# Nanobody mutations against a plasmid-related protein from Burkholderiales

Target: MFDILKDRYGAVMTLEQLAATLRRRPEGLRMALLKPKSEWAYRLNSHKFYIGRRMYFPTEAVAHLLDSGFELQGGRDGKANFN

Starting nanobody, numbered sequentially along the chain: QVQLVESGGGLVQAGGSLRLSCAVSGRTSSKAMYGWFRQAPGKEREFVATIIDSLGLTLYADSVKGRFTISRDTAKNMVFLQMNSLKIEDTALYYCAVELSYIGANVEHFGGDGYWGQGTQVTVSS

Co-folded model of the target and the binder:
């Protein structure tokens, strides 16, 4: 996963690039990160940083999260559901 | 517990070059970010450049892009600013700074929790 994301986005990803990767709307992703209720949201928040007013994430951290098999939907006990 | 000492400032003619150095002592982390900032008389301190080794990331203020290069010597725990094509408006007191973690931070604004050097004066004459 890291090689694919790094080739596409480089070493860091914007919130919009992360949303596209997760096939979510950027605003929905932003709200999930502002009030995290799932393991994936807590993990993403533990790596975020800012350039100016924009939120960024290390591409390697995103790739590791995706490789760990977290679910973007489903159960409520620490798994994300954007829908 | 982290100390920074800048050097390499001085007087230089417009169009000239100068290389600033920053010696970092004390314990830092792999998530640290290092930056250069500058303050001209009567102005607010402004961002010049940031480097974050763990991300392979360098950033520059628009006013210095293409002219300045930030770099590190991690073995010697040094930060450098190569300044080329210097302009009169580059005249300022230049500060080196470190924050121990970029996580949750704005990498163009090192806060009061960061460590700062005393500054080195750069004066560009016509």
């Amino acid at each position: 996963m890291f090689d694919i994301l790094k080739d596409r986005y480089g070493a860091v990803m914007t919130l919009e690039q992360l949303a596209a990767t997760l096939r979510r709307r950027p605003e929905g992703l932003r709200m999930a990160l502002l009030k995290p209720k799932s393991e994936w949201a807590y993990r993403l928040n533990s790596h975020k940083f800012y350039i100016g007013r924009r939120m960024y994430f290390p591409t390697e951290a995103v790739a590791h999260l995706l490789d760990s098999g977290f679910e973007l939907q489903g159960g409520r006990d620490g798994k994300a559901n954007f829908n | 517990q982290v100390q920074l000492v800048e050097s390499g400032g001085g007087l230089v003619q417009a169009g000239g070059s100068l290389r600033l150095s920053c010696a970092v002592s004390g314990r830092t982390s792999s998530k640290a970010m290092y930056g250069w900032f500058r303050q001209a008389p009567g102005k607010e301190r402004e961002f010049v450049a940031t480097i974050i080794d763990s991300l392979g990331l360098t950033l520059y203020a628009d006013s210095v892009k293409g002219r300045f290069t930030i770099s590190r010597d991690t073995a010697k725990n040094m930060v450098f600013l190569q300044m080329n094509s210097l302009k009169i408006e580059d005249t300022a007191l230049y500060y080196c700074a470190v924050e121990l973690s970029y996580i949750g931070a704005n990498v163009e604004h090192f806060g009061g929790d960061g460590y700062w050097g005393q500054g080195t004066q750069v004066t560009v004459s016509s």

All structures and binding changes here are computed predictions, not measurements.

## Step 1: L59→I + V107→G

Q: How does L59→I + V107→G fare against the starting design, our first reference?

A: It is predicted to fare far worse. The binder's L59, in CDR2, and V107, in CDR3, both rest against target I51, and V107 also forms a backbone hydrogen bond with target Y50. The variant has no reliable placement. Glycine may both uncover I51 and loosen the loop.

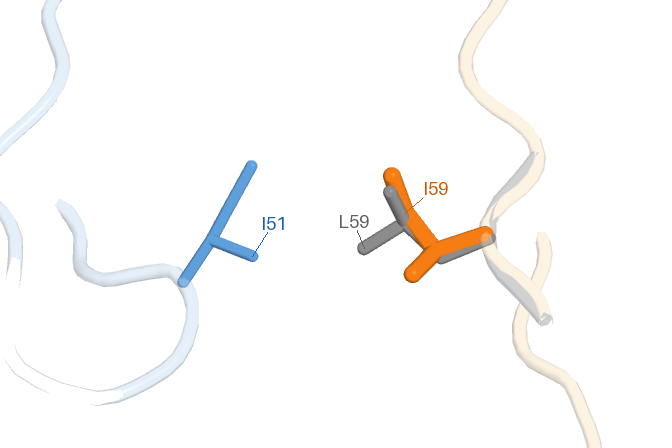
L59→I near target I51, overlaid on the reference pose, with the old side chain gray, the new one orange and target residues blue. Only one of the repeated predictions is pictured each time, with dashes for its possible hydrogen bonds; the text counts only contacts that most of the models share.

## Step 2: Y102→T + G104→W

Q: Would swapping in Y102→T + G104→W be an upgrade for binding?

A: No, a large predicted downgrade. In the reference's CDR3, Y102 lies against target F49 and P58, while G104 hydrogen-bonds backbone to backbone with target K48. The variant's position is uncertain. Threonine offers less surface than a ring, and tryptophan may crowd the backbone pairing.

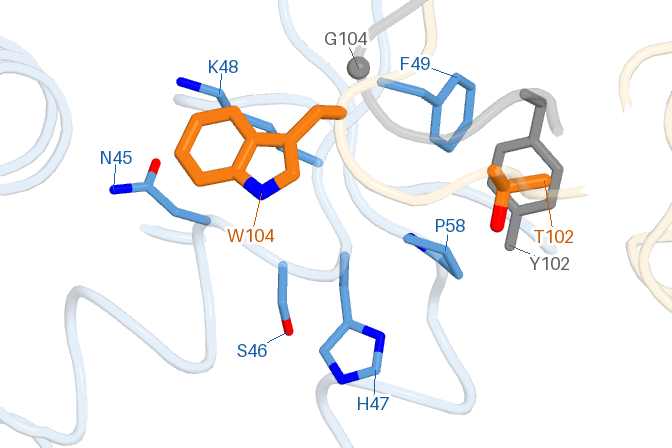
Y102→T + G104→W with target K48, F49 and P58.

## Step 3: Y102→I + I103→E + A105→W

Q: Is binding diminished in the Y102→I + I103→E + A105→W variant?

A: Yes, greatly, in the prediction. These CDR3 mutations remove the ring beside target F49, put a charge where I103 meets target H47, and add bulk where A105 bonds to the backbone of target Y50. With no dependable pose, their effects cannot be separated.

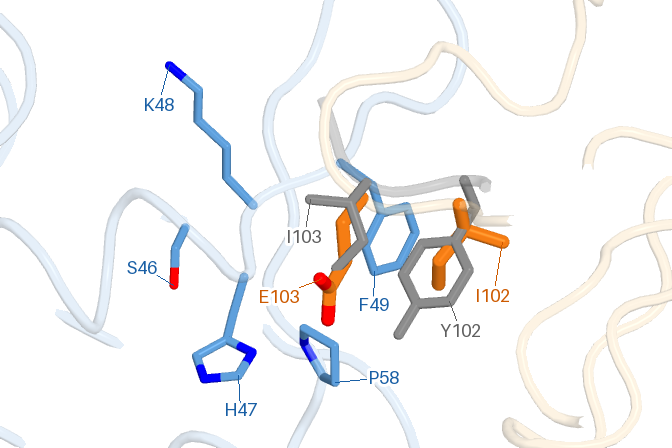
Y102→I + I103→E with target H47, F49 and P58.

## Step 4: L55→D + L57→R + I103→D

Q: How does L55→D + L57→R + I103→D compare with the reference?

A: Its computed binding is far worse. Both CDR2 leucines cover target F49, and L55 also reaches target P58. All three mutations replace hydrophobic side chains with charged ones, and no convincing complex emerges. Burying charge on this oily patch is probably costly.

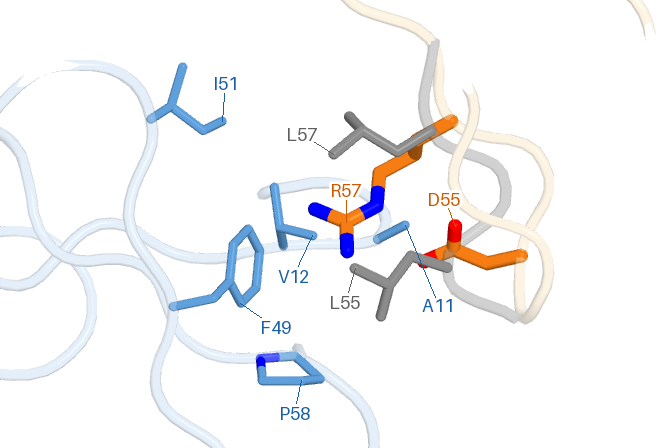
L55→D + L57→R overlaid on the reference pose, near target F49 and P58.

## Step 5: Y102→N + A105→P

Q: Suppose we introduce Y102→N + A105→P. Is that an upgrade?

A: No, a steep modelled downgrade, with no trustworthy pose. Asparagine is a small, polar substitute for the ring against target F49. Proline has no backbone NH and restricts the chain's shape, which could disrupt the pairing of binder position 105 with target Y50.

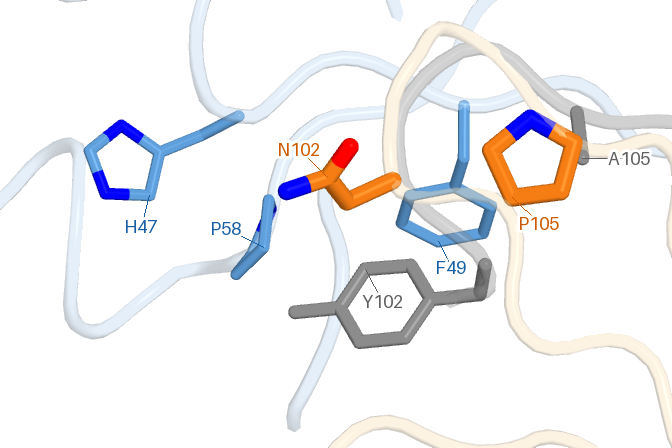
Y102→N + A105→P overlaid on the reference pose, near target H47, F49 and P58.

## Step 6: Y102→N + I103→F

Q: Does Y102→N + I103→F diminish binding?

A: Yes, the predicted loss is large. The binder's position is again unresolved, this time with A105 intact. The shared Y102→N is a natural suspect, although phenylalanine might also fit poorly where I103 meets target H47.

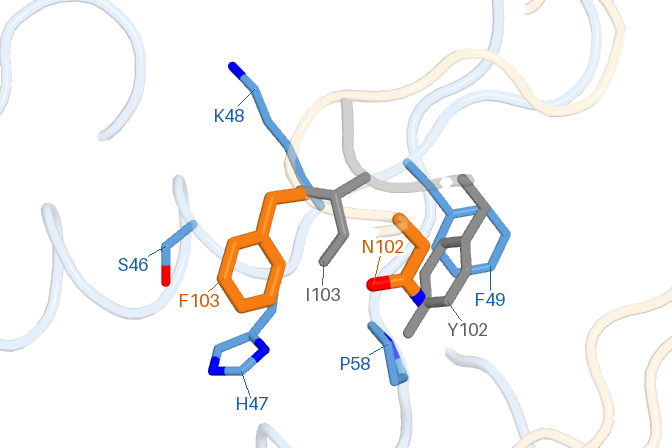
Y102→N + I103→F with target H47, F49 and P58.

## Step 7: Y102→F + A105→I

Q: How does the Y102→F + A105→I variant fare?

A: Worse than the reference, the model says. F102 keeps contact with target F49 but loses P58, and I105 retains the backbone bond to target Y50. The missing hydroxyl could matter, or isoleucine's branching next to the backbone could.

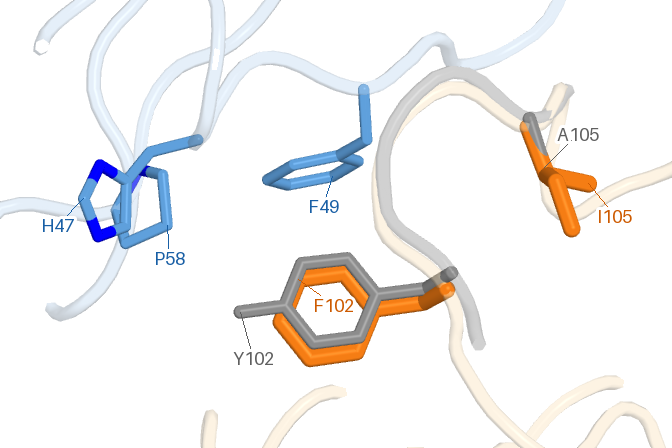
Y102→F + A105→I with target H47, F49 and P58.

## Step 8: Y102→Q + V107→L

Q: Would Y102→Q + V107→L upgrade binding?

A: No, we expect a large downgrade. L107 keeps valine's contacts with target Y50 and I51 and adds F49. But Q102 only grazes target K48 and F49, where tyrosine sat against F49 and P58. The extra reach of leucine apparently cannot replace the ring.

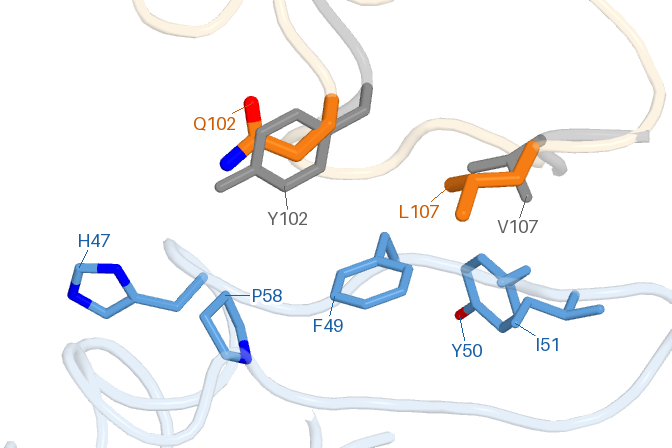
Y102→Q + V107→L with target F49, Y50, I51 and P58.

## Step 9: L55→W + V107→T

Q: Is binding diminished with L55→W + V107→T?

A: Yes, it is predicted to be weaker. W55 adds target V12 to leucine's F49 and P58. T107 keeps the backbone pairing with target Y50 and gains a hydrogen bond to that backbone, but trades target I51 for F49. Added contacts need not help, and uncovering I51 may be the cost.

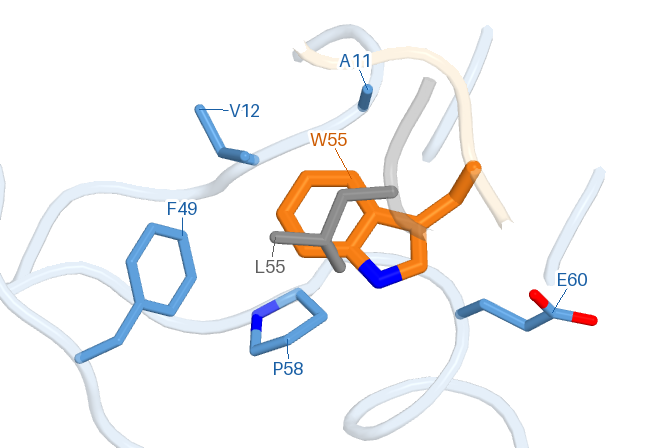
L55→W with target V12, F49 and P58.

## Step 10: L100→Q + A105→L

Q: How does L100→Q + A105→L do against the reference?

A: It is predicted to do better, and becomes the new reference. CDR3 position 100 has no steady target contact before or after, and L105 makes the same backbone bond to target Y50 as alanine. These contacts do not explain the gain; an effect on loop shape is possible.

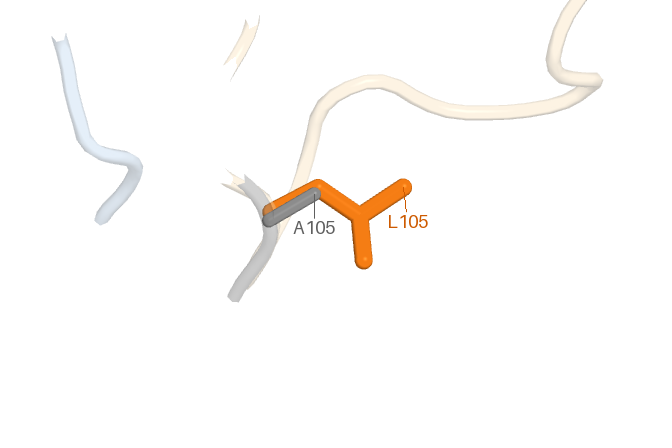
A105→L, with no target residue close enough to be drawn.

## Step 11: Y102→F + G104→Y + L105→T

Q: Suppose we swap in Y102→F + G104→Y + L105→T. Is binding upgraded?

A: No, the computed downgrade is large. F102 still meets target F49 and P58, the backbone bonds to target K48 and Y50 survive, and Y104 adds contact with target N45 and K48. Nothing here accounts for the drop, though the loop may depend on glycine's flexibility.

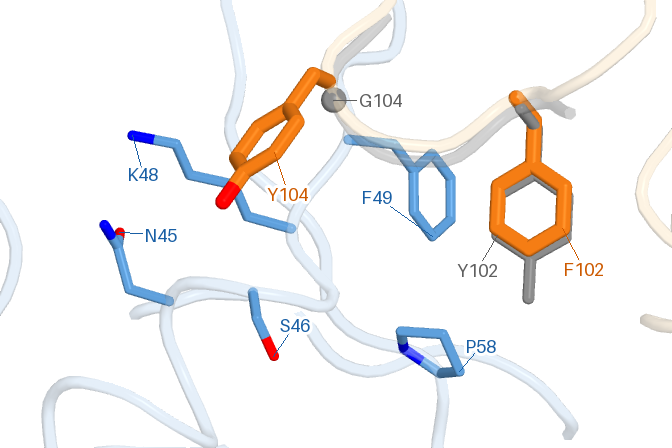
Y102→F + G104→Y with target N45, K48, F49 and P58.

## Step 12: L105→F + N106→R

Q: Does binding diminish with L105→F + N106→R?

A: Yes, in the model it does. F105 preserves the backbone bond to target Y50. R106, like asparagine, hydrogen-bonds to the backbone of target G52, but leans on Y50 instead of G52. The shorter asparagine may fit this target loop more snugly.

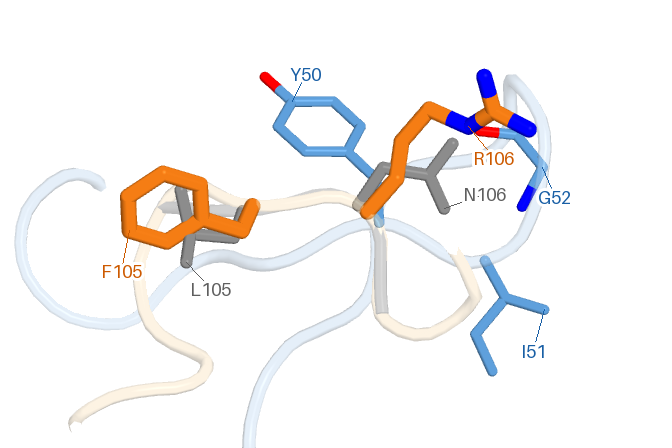
L105→F + N106→R with target Y50, I51 and G52.

## Step 13: E108→I + D113→Y

Q: How does E108→I + D113→Y fare?

A: Predicted binding is better, so both CDR3 mutations join the reference. Glutamate touched target I51, whereas I108 covers I51 and G52, plausibly a better match for a nonpolar surface. Elsewhere, binder L57 regains target F49 and binder V107 loses I51. Position 113 makes no lasting contact either way, but may still contribute.

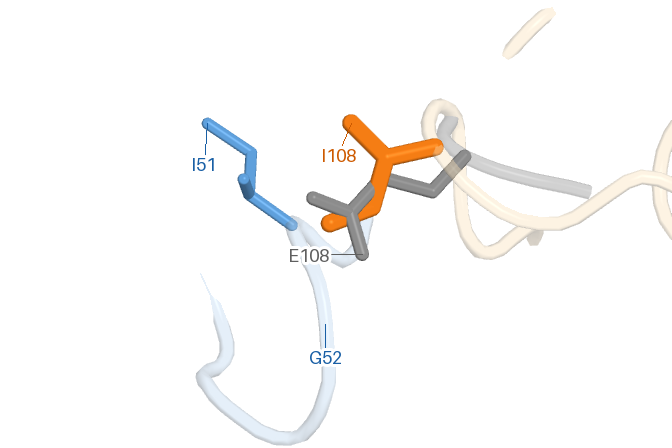
E108→I with target I51 and G52.

## Step 14: Y102→D + V107→I

Q: Would Y102→D + V107→I be an upgrade?

A: No, a severe predicted downgrade, and the variant cannot be placed reliably. Isoleucine is a modest change where V107 pairs with target Y50. Aspartate in place of the ring against hydrophobic target F49 seems the likelier cause.

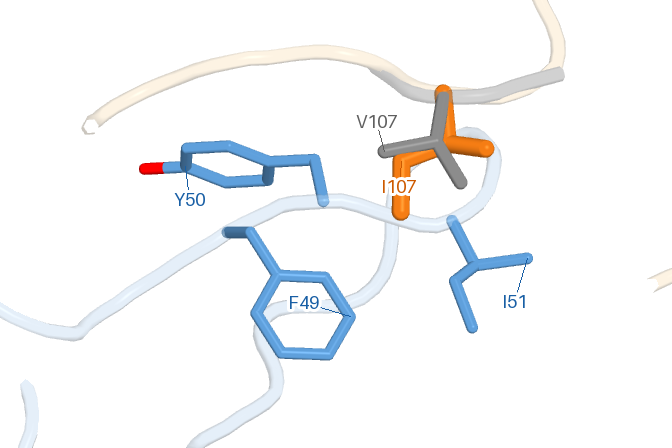
V107→I with target F49, Y50 and I51.

## Step 15: L55→R + L59→V

Q: Is binding diminished by L55→R + L59→V?

A: Yes, sharply, by the model's estimate, and the binder shifts position. V59 still meets target I51. R55 keeps target P58 and forms a salt bridge with target E60, but gives up F49. An exposed ion pair probably repays little of the lost hydrophobic contact.

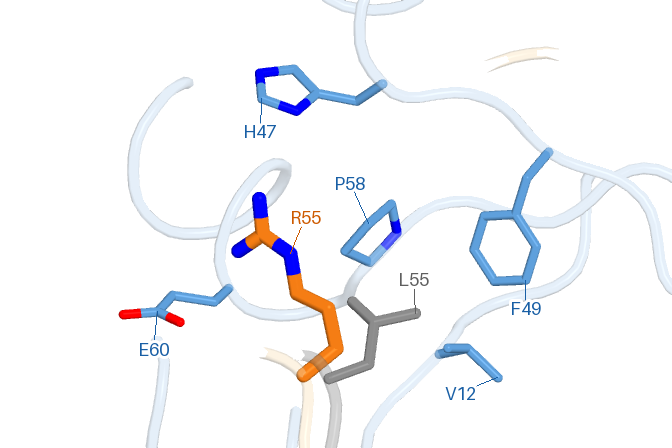
L55→R with target F49, P58 and E60.

## Step 16: L59→Y + Y102→V + I108→Y

Q: Where does L59→Y + Y102→V + I108→Y stand against the reference?

A: It is predicted to bind far worse, with no credible pose. The binder's L59 and I108 both touch target I51, so two tyrosines may crowd that spot. Meanwhile, valine removes the ring that faces target F49.

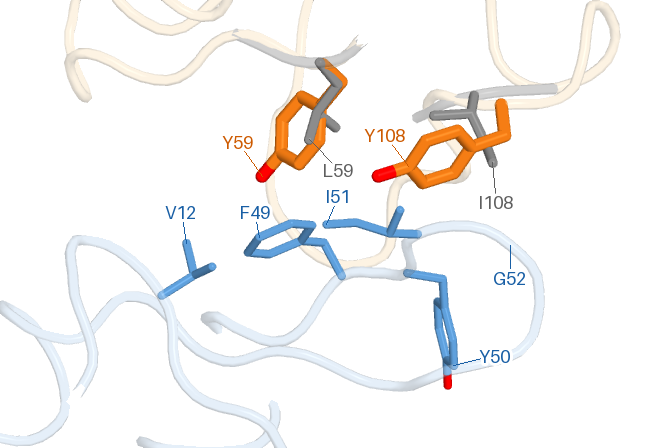
L59→Y + I108→Y overlaid on the reference pose, near target I51 and G52.

## Step 17: I103→L + G104→A + N106→E

Q: If we make I103→L + G104→A + N106→E, do we get an upgrade?

A: No, a large computed downgrade, and the pose becomes uncertain. I103 now only brushes target S46 and K48, so the other mutations look more consequential. Alanine may constrain the pairing with target K48, and glutamate lacks the amide hydrogens that asparagine can offer the backbone of target G52.

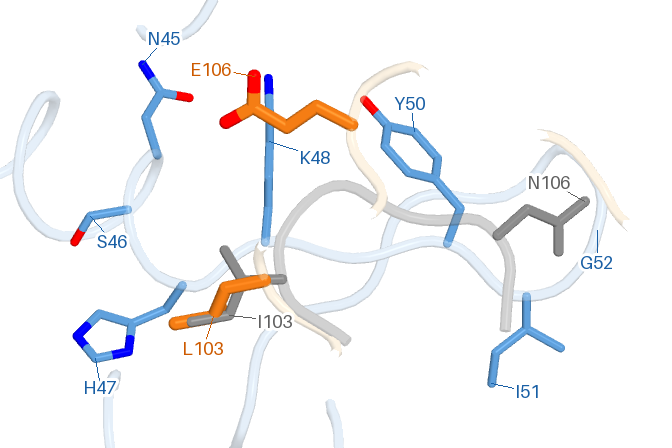
I103→L + N106→E overlaid on the reference pose, near target S46, K48 and G52.

## Step 18: L57→Y + E99→G + F110→P

Q: Does L57→Y + E99→G + F110→P diminish binding?

A: No, predicted binding is enhanced, and this becomes the reference. Leucine touched target F49, while the larger Y57 spreads across target A11, V12 and I51. CDR3 positions 99 and 110 have no stable target contact in either version, but glycine and proline could reshape the loop, so tyrosine cannot take sole credit.

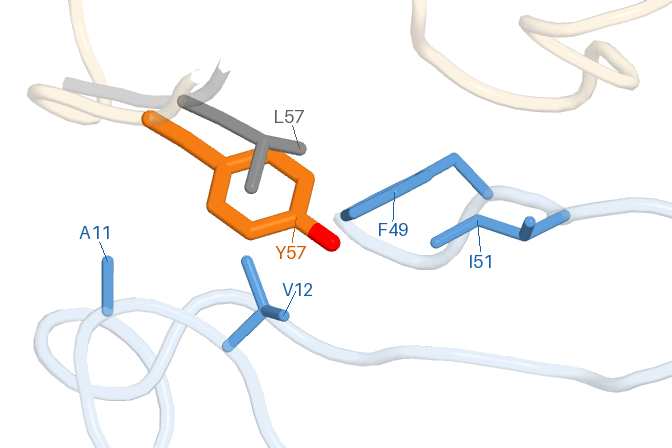
L57→Y with target A11, V12, F49 and I51.

## Step 19: Y102→R + L105→F

Q: How does Y102→R + L105→F fare against the reference?

A: Far worse, according to the prediction. R102 still lies against target F49, and F105 still bonds to the backbone of target Y50, so the contacts leave the loss unexplained. Flexible, charged arginine may be a poor stand-in for a ring, though F105 also appears in the setback at step 12.

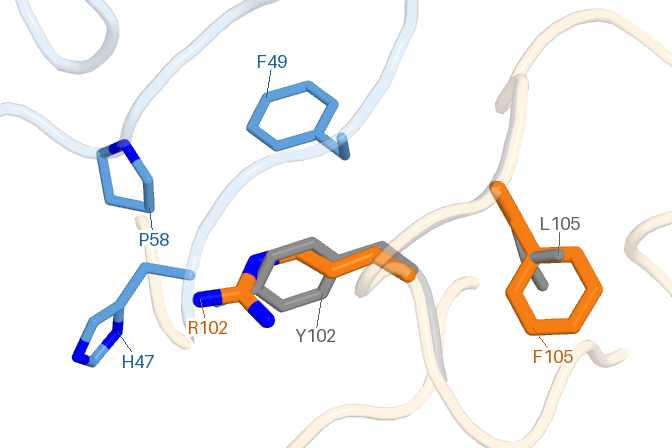
Y102→R + L105→F with target H47, F49 and P58.

## The overall best design

The best design comes from step 18 and carries L57→Y + E99→G + L100→Q + A105→L + E108→I + F110→P + D113→Y. It is predicted to bind far better than the start, with a confidently modelled interface.

Final sequence: QVQLVESGGGLVQAGGSLRLSCAVSGRTSSKAMYGWFRQAPGKEREFVATIIDSLGYTLYADSVKGRFTISRDTAKNMVFLQMNSLKIEDTALYYCAVGQSYIGLNVIHPGGYGYWGQGTQVTVSS

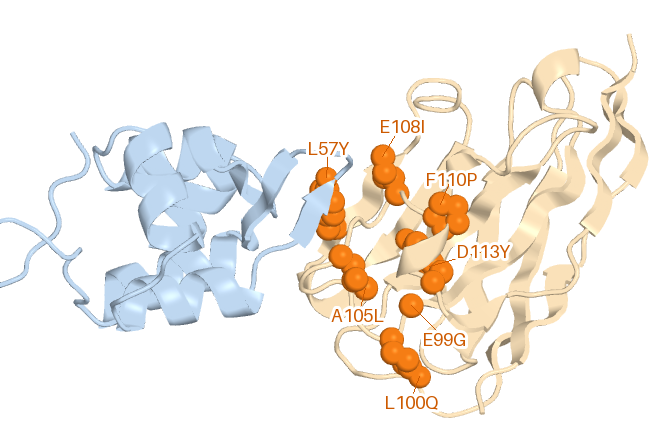
The final complex, with the target pale blue, the binder pale orange and side chains that differ from the start as orange spheres.

## What this target wants

The predictions favor a CDR3 that runs along the target's strand, backbone to backbone: binder G104 pairs with target K48, and binder L105 and V107 with target Y50. At the strand's end, the amide side chain of binder N106 suits target G52.

Around that pairing, they favor hydrophobic cover. Binder L55 and Y102 cover target F49, with L55 also on P58. Binder L59 and I108 supply aliphatic side chains for target I51, and the aromatic Y57 extends from there to target A11 and V12.

They disfavor charge at binder positions 55 and 102, and every variant replacing Y102, G104, N106 or V107 falls behind. Since mutations always come in groups, these are patterns rather than isolated effects. Keep the backbone pairing, avoid trading nonpolar cover for extra polar bonds, and remember that each predicted gain also changes CDR3 residues with no steady target contact.